Fitting a nanobody to the strands and loops of a YceI family protein

A protein surface that mixes exposed backbone, hydrophobic side chains and charges of both signs is an awkward thing to bind. A partner has to cover the greasy parts while replacing the hydrogen bonds that polar groups would otherwise make with water. The site here, on a YceI family protein from the Bacteroidota/Chlorobiota group, poses that problem to a 125-residue nanobody. All the structures and binding effects that follow are computed predictions, not measurements.

The target sequence: MDKFFLLMLFMVPAIFAPAQDLHITRTGKIVFHAGTSLEDIDAANNEVASVINVKTGEIAFTVLIKSFHFKRALMEEHFNENYMESSKYPKSVFKGFITDIGNVNFSGDGSYKVTAEGDLTIHNITKRITVPAVITVTGGKIAATAGFKVKIADYNIKIPGVVADKISKEADIKIDCRYEQR

The starting nanobody: QVQLVESGGGLVQTGGSLRLSCAASGRTSSILAMGWFRQAPGKEREFVSSIGSSFGSTFYANSVKGRFTISRDNAKNTVYLQMNSLKAEDTAVYYCAAIVRSGVNYPNPDSYDYWGQGTQVTVSS

In silico complex, binder last:
């Protein structure tokens, strides 16, 4: 009987960092509105990945551009192919932290106004942003909501002149993420 | 206990560059973030930059954004501040600091539990 095989199977230290401080979602919601009085332009993404570390306040979002859905299929096609170039730039990311995470009491129910700051990458352009947000704790579960505006030109997103009066120069973005402890 | 030791300060001309280092030792696994503050004579301690230990998220004071870069070498438990395009206004004692308690405001010096002794940076014309 050769007992060597048992020792060789267990010599890799898999340092899984079970971060009990991490709360995650893969079904976060982002909606945006970029219409004008001439046309409603709304999109929703319900597959947003997000993680928050409740001790450090670090928070990250990964947003697959092809997961944005529009009411009109042609608008969705133009969004992906012409505006966002989603085959070349498949995702937007945010990486930052809630600078005042200490205002949140995670031990009980409550709703807390906080400030998120970090780097937002859209269309391969990275800009530093500061966004007011709300953290809600209910039954030990965390939700984050926020609303902010993005100037489309800041991200080198070109709007053809033939549609320029239908598409706002600023997108109104709303975020609603509901997290589970990891 | 956490100990922080800064190095890399010195005299540099306007437009020049310096790289500060902060080596952490002791209970470094308890560190939630590390950062840099500075204090010029007669002024209050001013936030410069911070880096989180979970995702490496960075935060910069507006006065240094685009000129300074904070980074971390996890193997060495060392944080760096690369300072480019230095100005006379950047002259100060630079302090490394660490947060180990949760519930913090990163730009607020009261949130930092451990401090280095500081390193002098002098920017001359």
């Amino acid at each position: 009987m050769d007992k060597f095989f048992l020792l060789m199977l267990f010599m890799v230290p898999a340092i899984f960092a079970p971060a009990q401080d991490l709360h995650i979602t893969r079904t976060g919601k982002i909606v945006f509105h970029a219409g004008t009085s001439l046309e409603d332009i709304d999109a929703a993404n319900n597959e947003v990945a997000s993680v928050i570390n409740v001790k450090t306040g670090e928070i990250a979002f990964t947003v697959l551009i092809k997961s944005f859905h529009f009411k009109r299929a042609l608008m969705e096609e133009h969004f992906n192919e012409n505006y966002m170039e989603s085959s070349k730039y498949p995702k937007s990311v945010f990486k930052g932290f809630i600078t005042d995470i200490g205002n949140v009491n995670f031990s009980g129910d409550g709703s807390y106004k906080v400030t998120a700051e970090g780097d937002l990458t859209i269309h391969n352009i990275t800009k530093r942003i500061t966004v007011p947000a709300v953290i809600t704790v209910t039954g030990g579960k965390i939700a984050a909501t926020a609303g902010f505006k993005v100037k489309i030109a800041d991200y080198n997103i070109k709007i053809p002149g033939v549609v320029a009066d239908k598409i706002s120069k600023e997108a109104d973005i709303k975020i609603d993420c509901r997290y589970e402890q990891r | 206990q956490v100990q922080l030791v800064e190095s890399g300060g010195g005299l540099v001309q306007t437009g020049g560059s310096l790289r500060l280092s902060c080596a952490a030792s002791g209970r470094t696994s308890s560190i939630l973030a590390m950062g840099w503050f500075r204090q010029a004579p007669g002024k209050e301690r001013e936030f410069v930059s911070s880096i989180g230990s979970s995702f490496g998220s960075t935060f910069y004071a507006n006065s240094v954004k685009g000129r300074f870069t904070i980074s971390r070498d996890n193997a060495k438990n060392t944080v760096y501040l690369q300072m480019n395009s230095l100005k006379a206004e950047d002259t100060a004692v630079y302090y490394c600091a660490a947060i180990v308690r949760s519930g913090v405001n990163y730009p607020n010096p009261d949130s930092y539990d451990y401090w280095g002794q500081g390193t002098q940076v002098t920017v001359s014309s």

Numbering runs sequentially along each chain, without an antibody scheme. At the start, the nanobody's CDR2 loop lies against the target's strands, making several hydrogen bonds to target E58. CDR3 reaches target K55, T56 and the stretch from F97 to G102, while CDR1 contributes L32. Each mutant is built on the current lead, the best design so far, and compared with it.

Here's the takeaway for F55L: predicted binding improves greatly. The binder's phenylalanine lies against target L22, V51, E58, I59 and A60. Leucine touches less, mainly E58 and I59, but keeps the backbone hydrogen bonds to E58 and K95. In CDR3, binder G103 and N105 gain hydrogen bonds to the backbone of target K55 and G102, respectively. The smaller side chain may let the whole nanobody settle more comfortably. This mutant becomes the current lead.

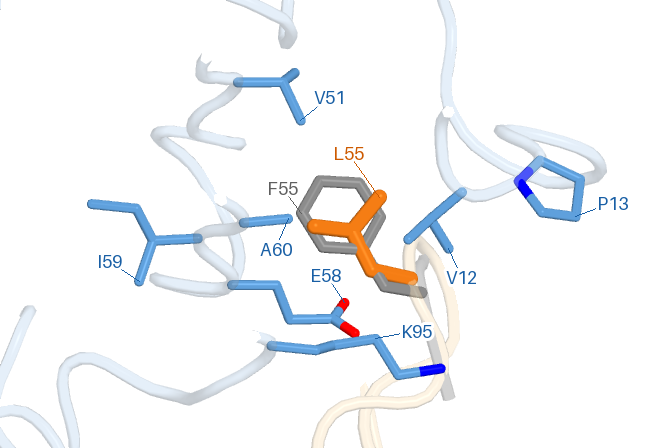
F55L, with the old side chain in gray, the new one in orange and target residues including V51, E58 and I59 in blue. Only one of the repeated predictions is pictured each time, with dashes for its possible hydrogen bonds; a bond that most other predictions lack is treated as absent in the text.

L32R on the binder: predicted binding is sharply down against the current lead. Leucine only grazes target K55, T56 and E58. Arginine presses against K55 and T56, bringing two positive charges together, and the newly gained CDR3 hydrogen bonds disappear. Repulsion from the lysine is a likely cause, and L32 stays.

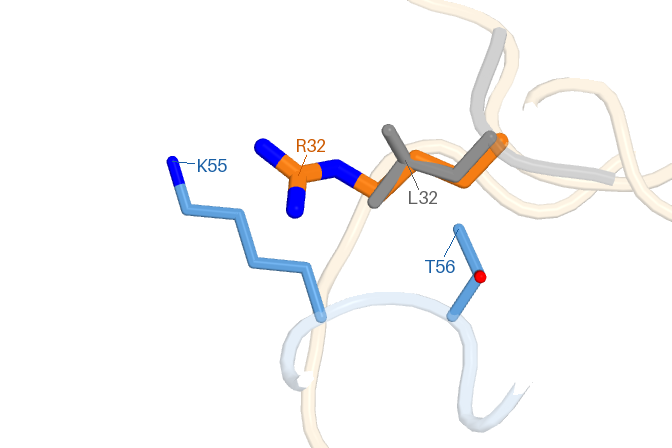
L32R beside target K55 and T56.

Assessed for binding to the target, the S50N mutant is predicted to hold less strongly than the current lead. Both serine and asparagine at this CDR2 position make only marginal contact with target F97, so the contacts do not explain the decline. The mutation is dropped.

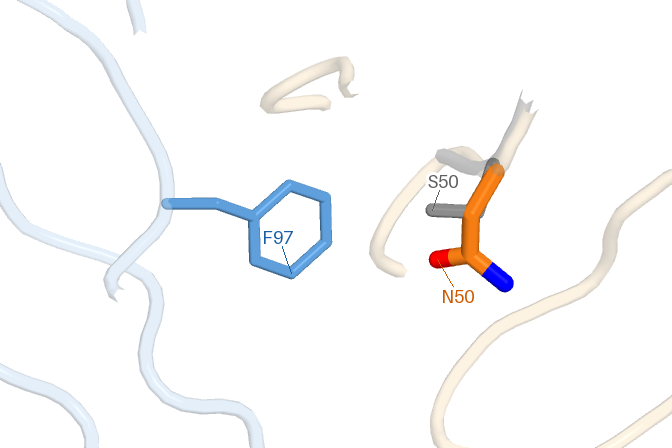
S50N beside target F97.

Under G103N, computed affinity for the target falls steeply. The binder's glycine shares a backbone hydrogen bond with target K55, whereas asparagine rests against target G102 instead. Binder S102 also loses contact with K55, and framework residue Y60 lets go of target E117 and R128. Glycine can adopt backbone angles that other residues find costly, so replacing it may reshape CDR3 and shift the binder. G103 stays.

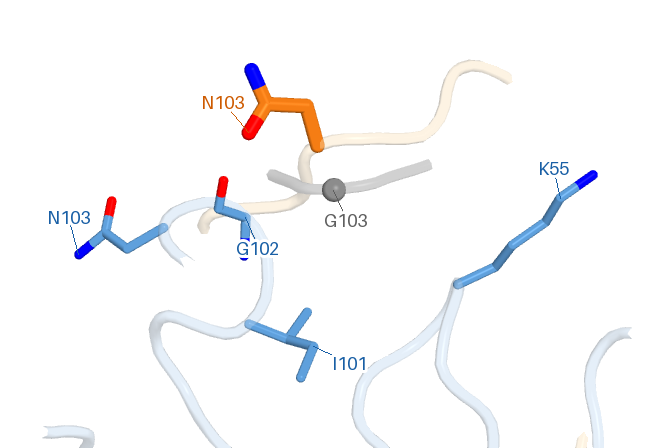
G103N with target K55, I101, G102 and N103.

The binder with G103D should bind far less avidly than the current lead. Aspartate also gives up the bond to target K55 and scarcely reaches G102. Binder V104 gains contact with target I101, but binder Y60, S102 and N105 all lose interactions. Since a neutral and a charged replacement both fare badly, losing glycine probably matters more than adding charge. The lead is unchanged.

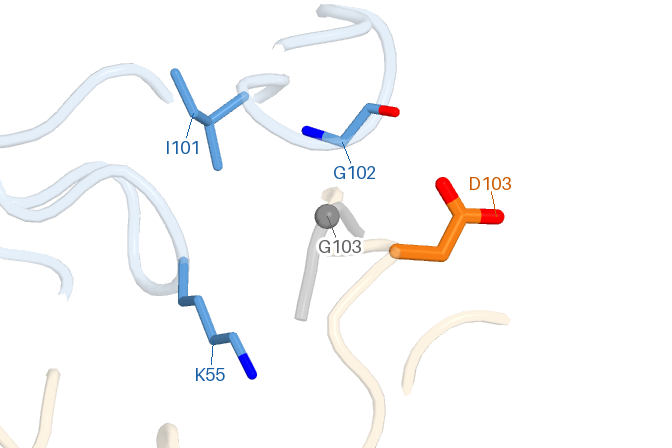
G103D with target K55, I101 and G102.

For V104I, the takeaway is that modelled binding improves. In the current lead, the binder's valine pairs its backbone with that of target G102, while isoleucine pairs with both I101 and G102. The slightly larger branched side chain may seat the loop better against this helical stretch. Binder S102 and G103 lose their contacts with target K55, and N105 eases off target D100, so the G103 hydrogen bond itself appears dispensable. V104I joins F55L in the lead.

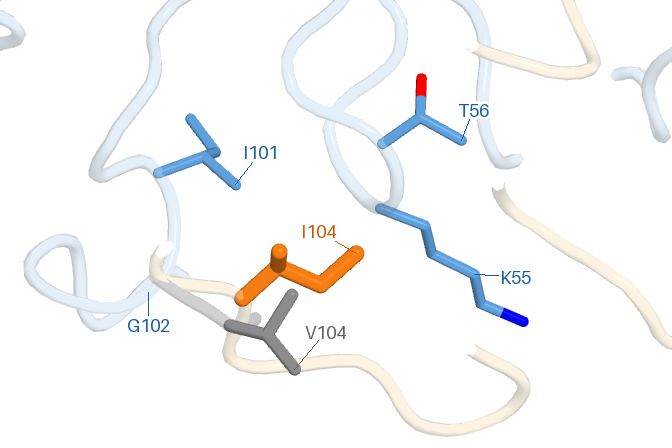
V104I with target K55, T56, I101 and G102.

S54I/L55H/T58D on the binder: expected binding is far below the current lead. Beforehand, binder S54 hydrogen-bonds to target N53, L55 sits against E58 and I59, and T58 hydrogen-bonds to R128. The mutant cannot be placed reliably on the target, so its contacts are unknown. Losing two hydroxyls and making a hydrophobic position polar could all hurt, but no single mutation can be blamed. None is kept.

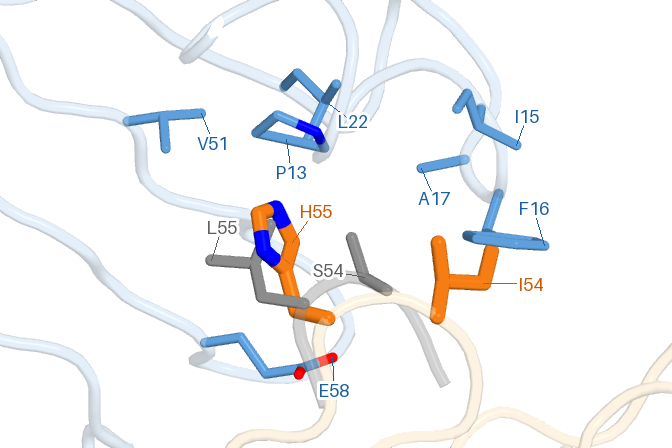
L55H and S54I, laid onto the earlier design's pose, with target residues including L22, V51 and E58.

With N105Y, the nanobody is predicted to bind about as strongly as the current lead. Asparagine just brushes target T99 and D100. Tyrosine spreads over target D100, G102 and N103 and forms hydrogen bonds with the last two. The added contacts bring no clear gain, perhaps because stripping water from this polar patch costs as much as they return. The lead keeps N105.

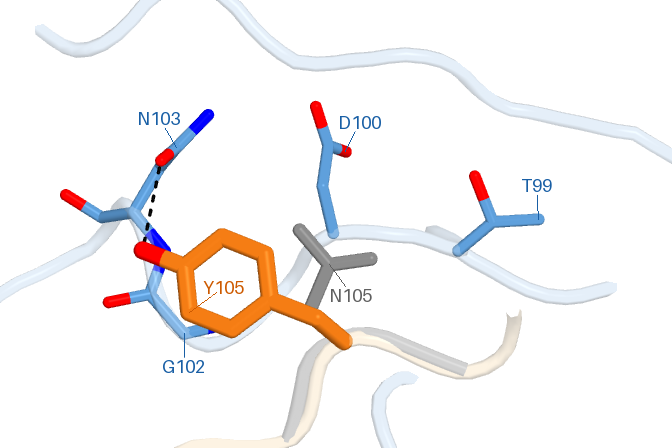
N105Y with target T99, D100, G102 and N103.

Under S54N/S57A/G103V, predicted affinity drops a long way. In the current lead, binder S54 bonds to target N53, and S57 tucks against E58, G96 and F97, hydrogen-bonding to E58 and the G96 backbone. Binder G103 lightly touches target G102. No trustworthy bound arrangement emerges for the mutant. Alanine lacks the serine hydroxyl, and replacing G103 has already proved costly, but the effects cannot be separated. All three mutations are discarded.

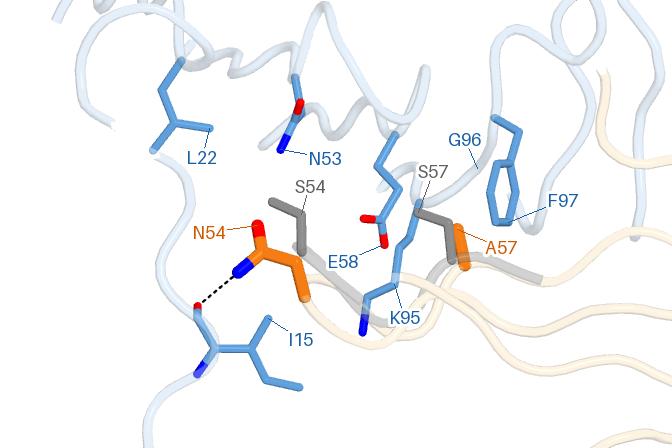
S57A and S54N with target residues including N53, E58, G96 and F97.

The binder with P107R should bind less avidly than the current lead. Proline hardly touches target T99, while arginine forms a salt bridge with target E117. That looks favorable, so the contacts alone do not account for the result. Possibly the proline stiffens CDR3, and in this setting the bridge does not repay its loss. The lead stays as it is.

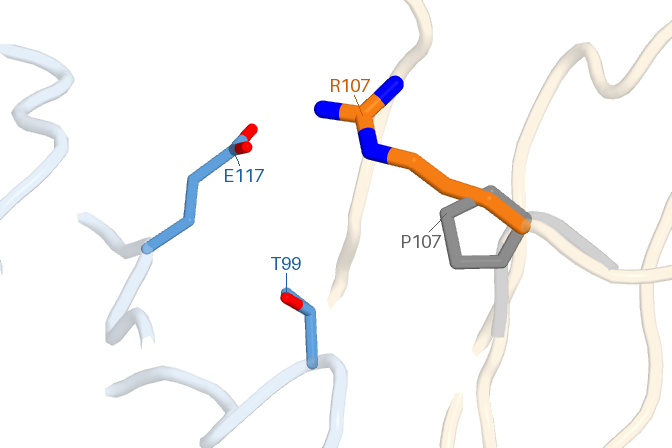
P107R with target T99 and E117.

Here's the takeaway for G52A/S54Y/S57H: predicted binding deteriorates badly. Binder G52 sits at the fringe of target E58 and F97, and the two serines supply hydrogen bonds to target N53, E58 and G96. All three replacements are larger, and the mutant's position on the target is too uncertain to read contacts from. Crowding of CDR2 is a reasonable guess, though it cannot be pinned on one mutation. The set is dropped.

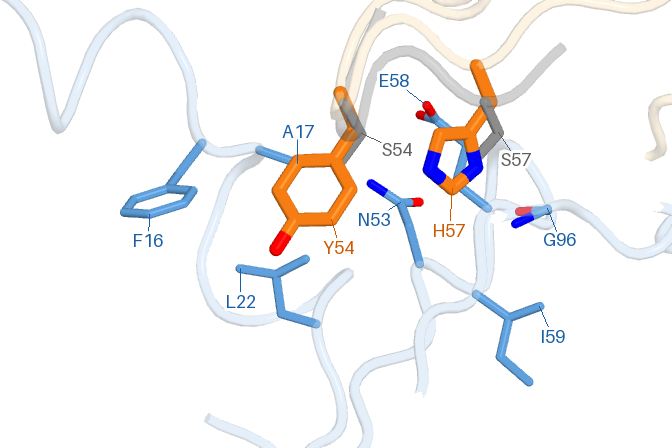
S57H and S54Y with target residues including L22, N53, E58 and G96.

F59L/N105Y/P107R on the binder: computed binding is up on the current lead. Leucine covers the same target residues as phenylalanine, namely F97, T99 and E117. Y105 again replaces a glancing contact with packing and hydrogen bonds around target G102 and N103, and R107 again bridges to E117. Made singly on this same lead, N105Y is neutral and P107R harmful. The gain could therefore come from F59L or from the mutations working together, for instance if a smaller residue beside E117 accommodates the arginine. Without F59L alone, that remains open. All three are carried forward.

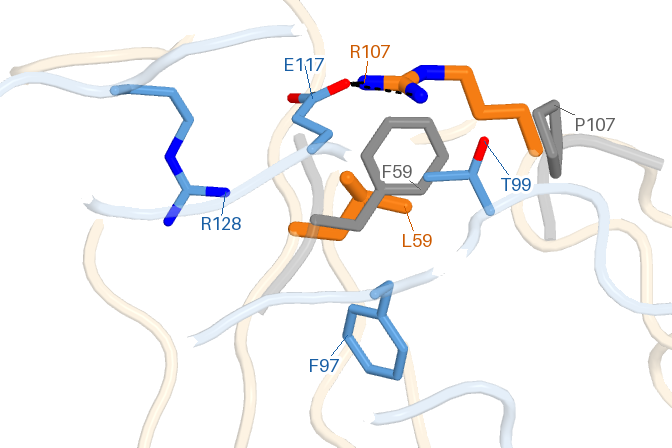
F59L and P107R with target F97, T99, E117 and R128.

When Y106R is assessed, it is predicted to bind much less strongly than the current lead. The binder's tyrosine lies against target T56, F97 and T99 and pairs its backbone with T99. Arginine retains a hydrogen bond to the T56 backbone and contact with F97, but loses the rest. Neighboring I104 and Y105 also lose hydrogen bonds to the target backbone around I101 and G102. The ring seems to anchor this part of CDR3, and Y106 stays.

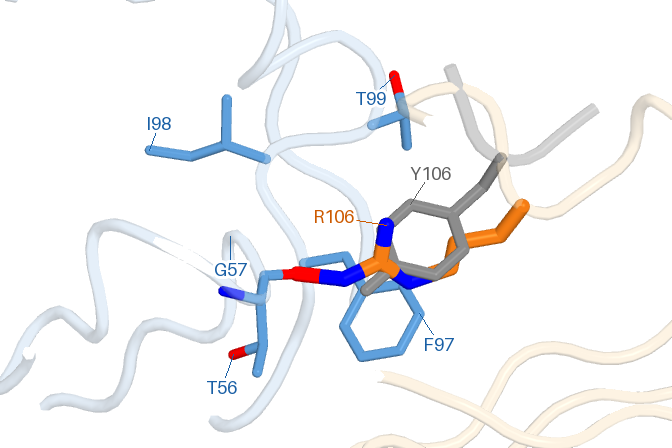
Y106R with target residues including T56, F97 and T99.

Under S53N, modelled affinity holds about steady. Serine and asparagine both hydrogen-bond to target E58 through the binder's backbone, which may be why the side chain makes little difference. The current lead keeps its serine.

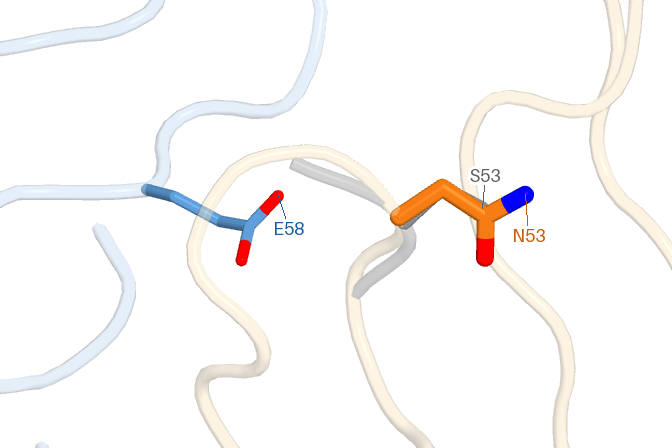
S53N beside target E58.

The binder with L32Y should bind about as avidly as the current lead. Leucine in this lead rests on target K55 and T56, and tyrosine does the same. Tolerance of a large neutral residue supports the idea that arginine's problem here is its charge. L32 is retained.

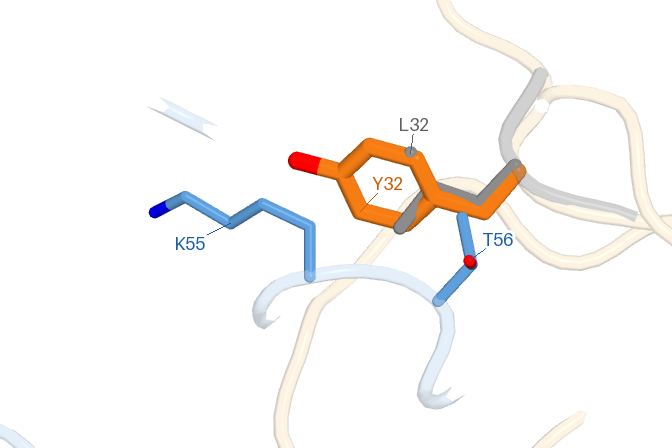
L32Y beside target K55 and T56.

The best design overall is F55L/F59L/V104I/N105Y/P107R. It is predicted to bind far better than the starting nanobody, and its interface is modelled with confidence.

Its sequence: QVQLVESGGGLVQTGGSLRLSCAASGRTSSILAMGWFRQAPGKEREFVSSIGSSLGSTLYANSVKGRFTISRDNAKNTVYLQMNSLKAEDTAVYYCAAIVRSGIYYRNPDSYDYWGQGTQVTVSS

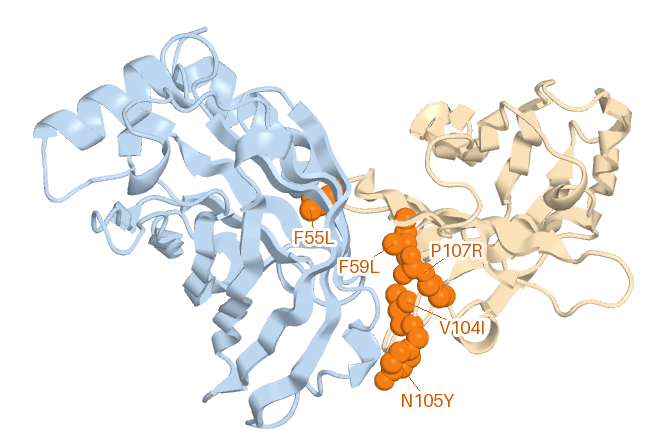
The whole final complex, with the target in pale blue, the binder in pale orange and the side chains that differ from the start as orange spheres.

Against this target, the predictions favor a compact CDR2 whose backbone can hydrogen-bond to target E58. Binder position 55 does much better with leucine than phenylalanine beside target V51 and I59. Small hydroxyl residues at binder positions 54, 57 and 58 bond to target N53, E58 and R128 and look worth keeping, although they are changed only in combinations.

In CDR3, the predictions favor glycine at 103, isoleucine at 104 for backbone pairing with target I101 and G102, and tyrosine at 106 against target T56, F97 and T99. Binder L59, Y105 and R107 are favored as a set. They argue against a positive charge at binder position 32 near target K55, replacing G103, trading the Y106 ring for arginine, and enlarging several small CDR2 residues at once.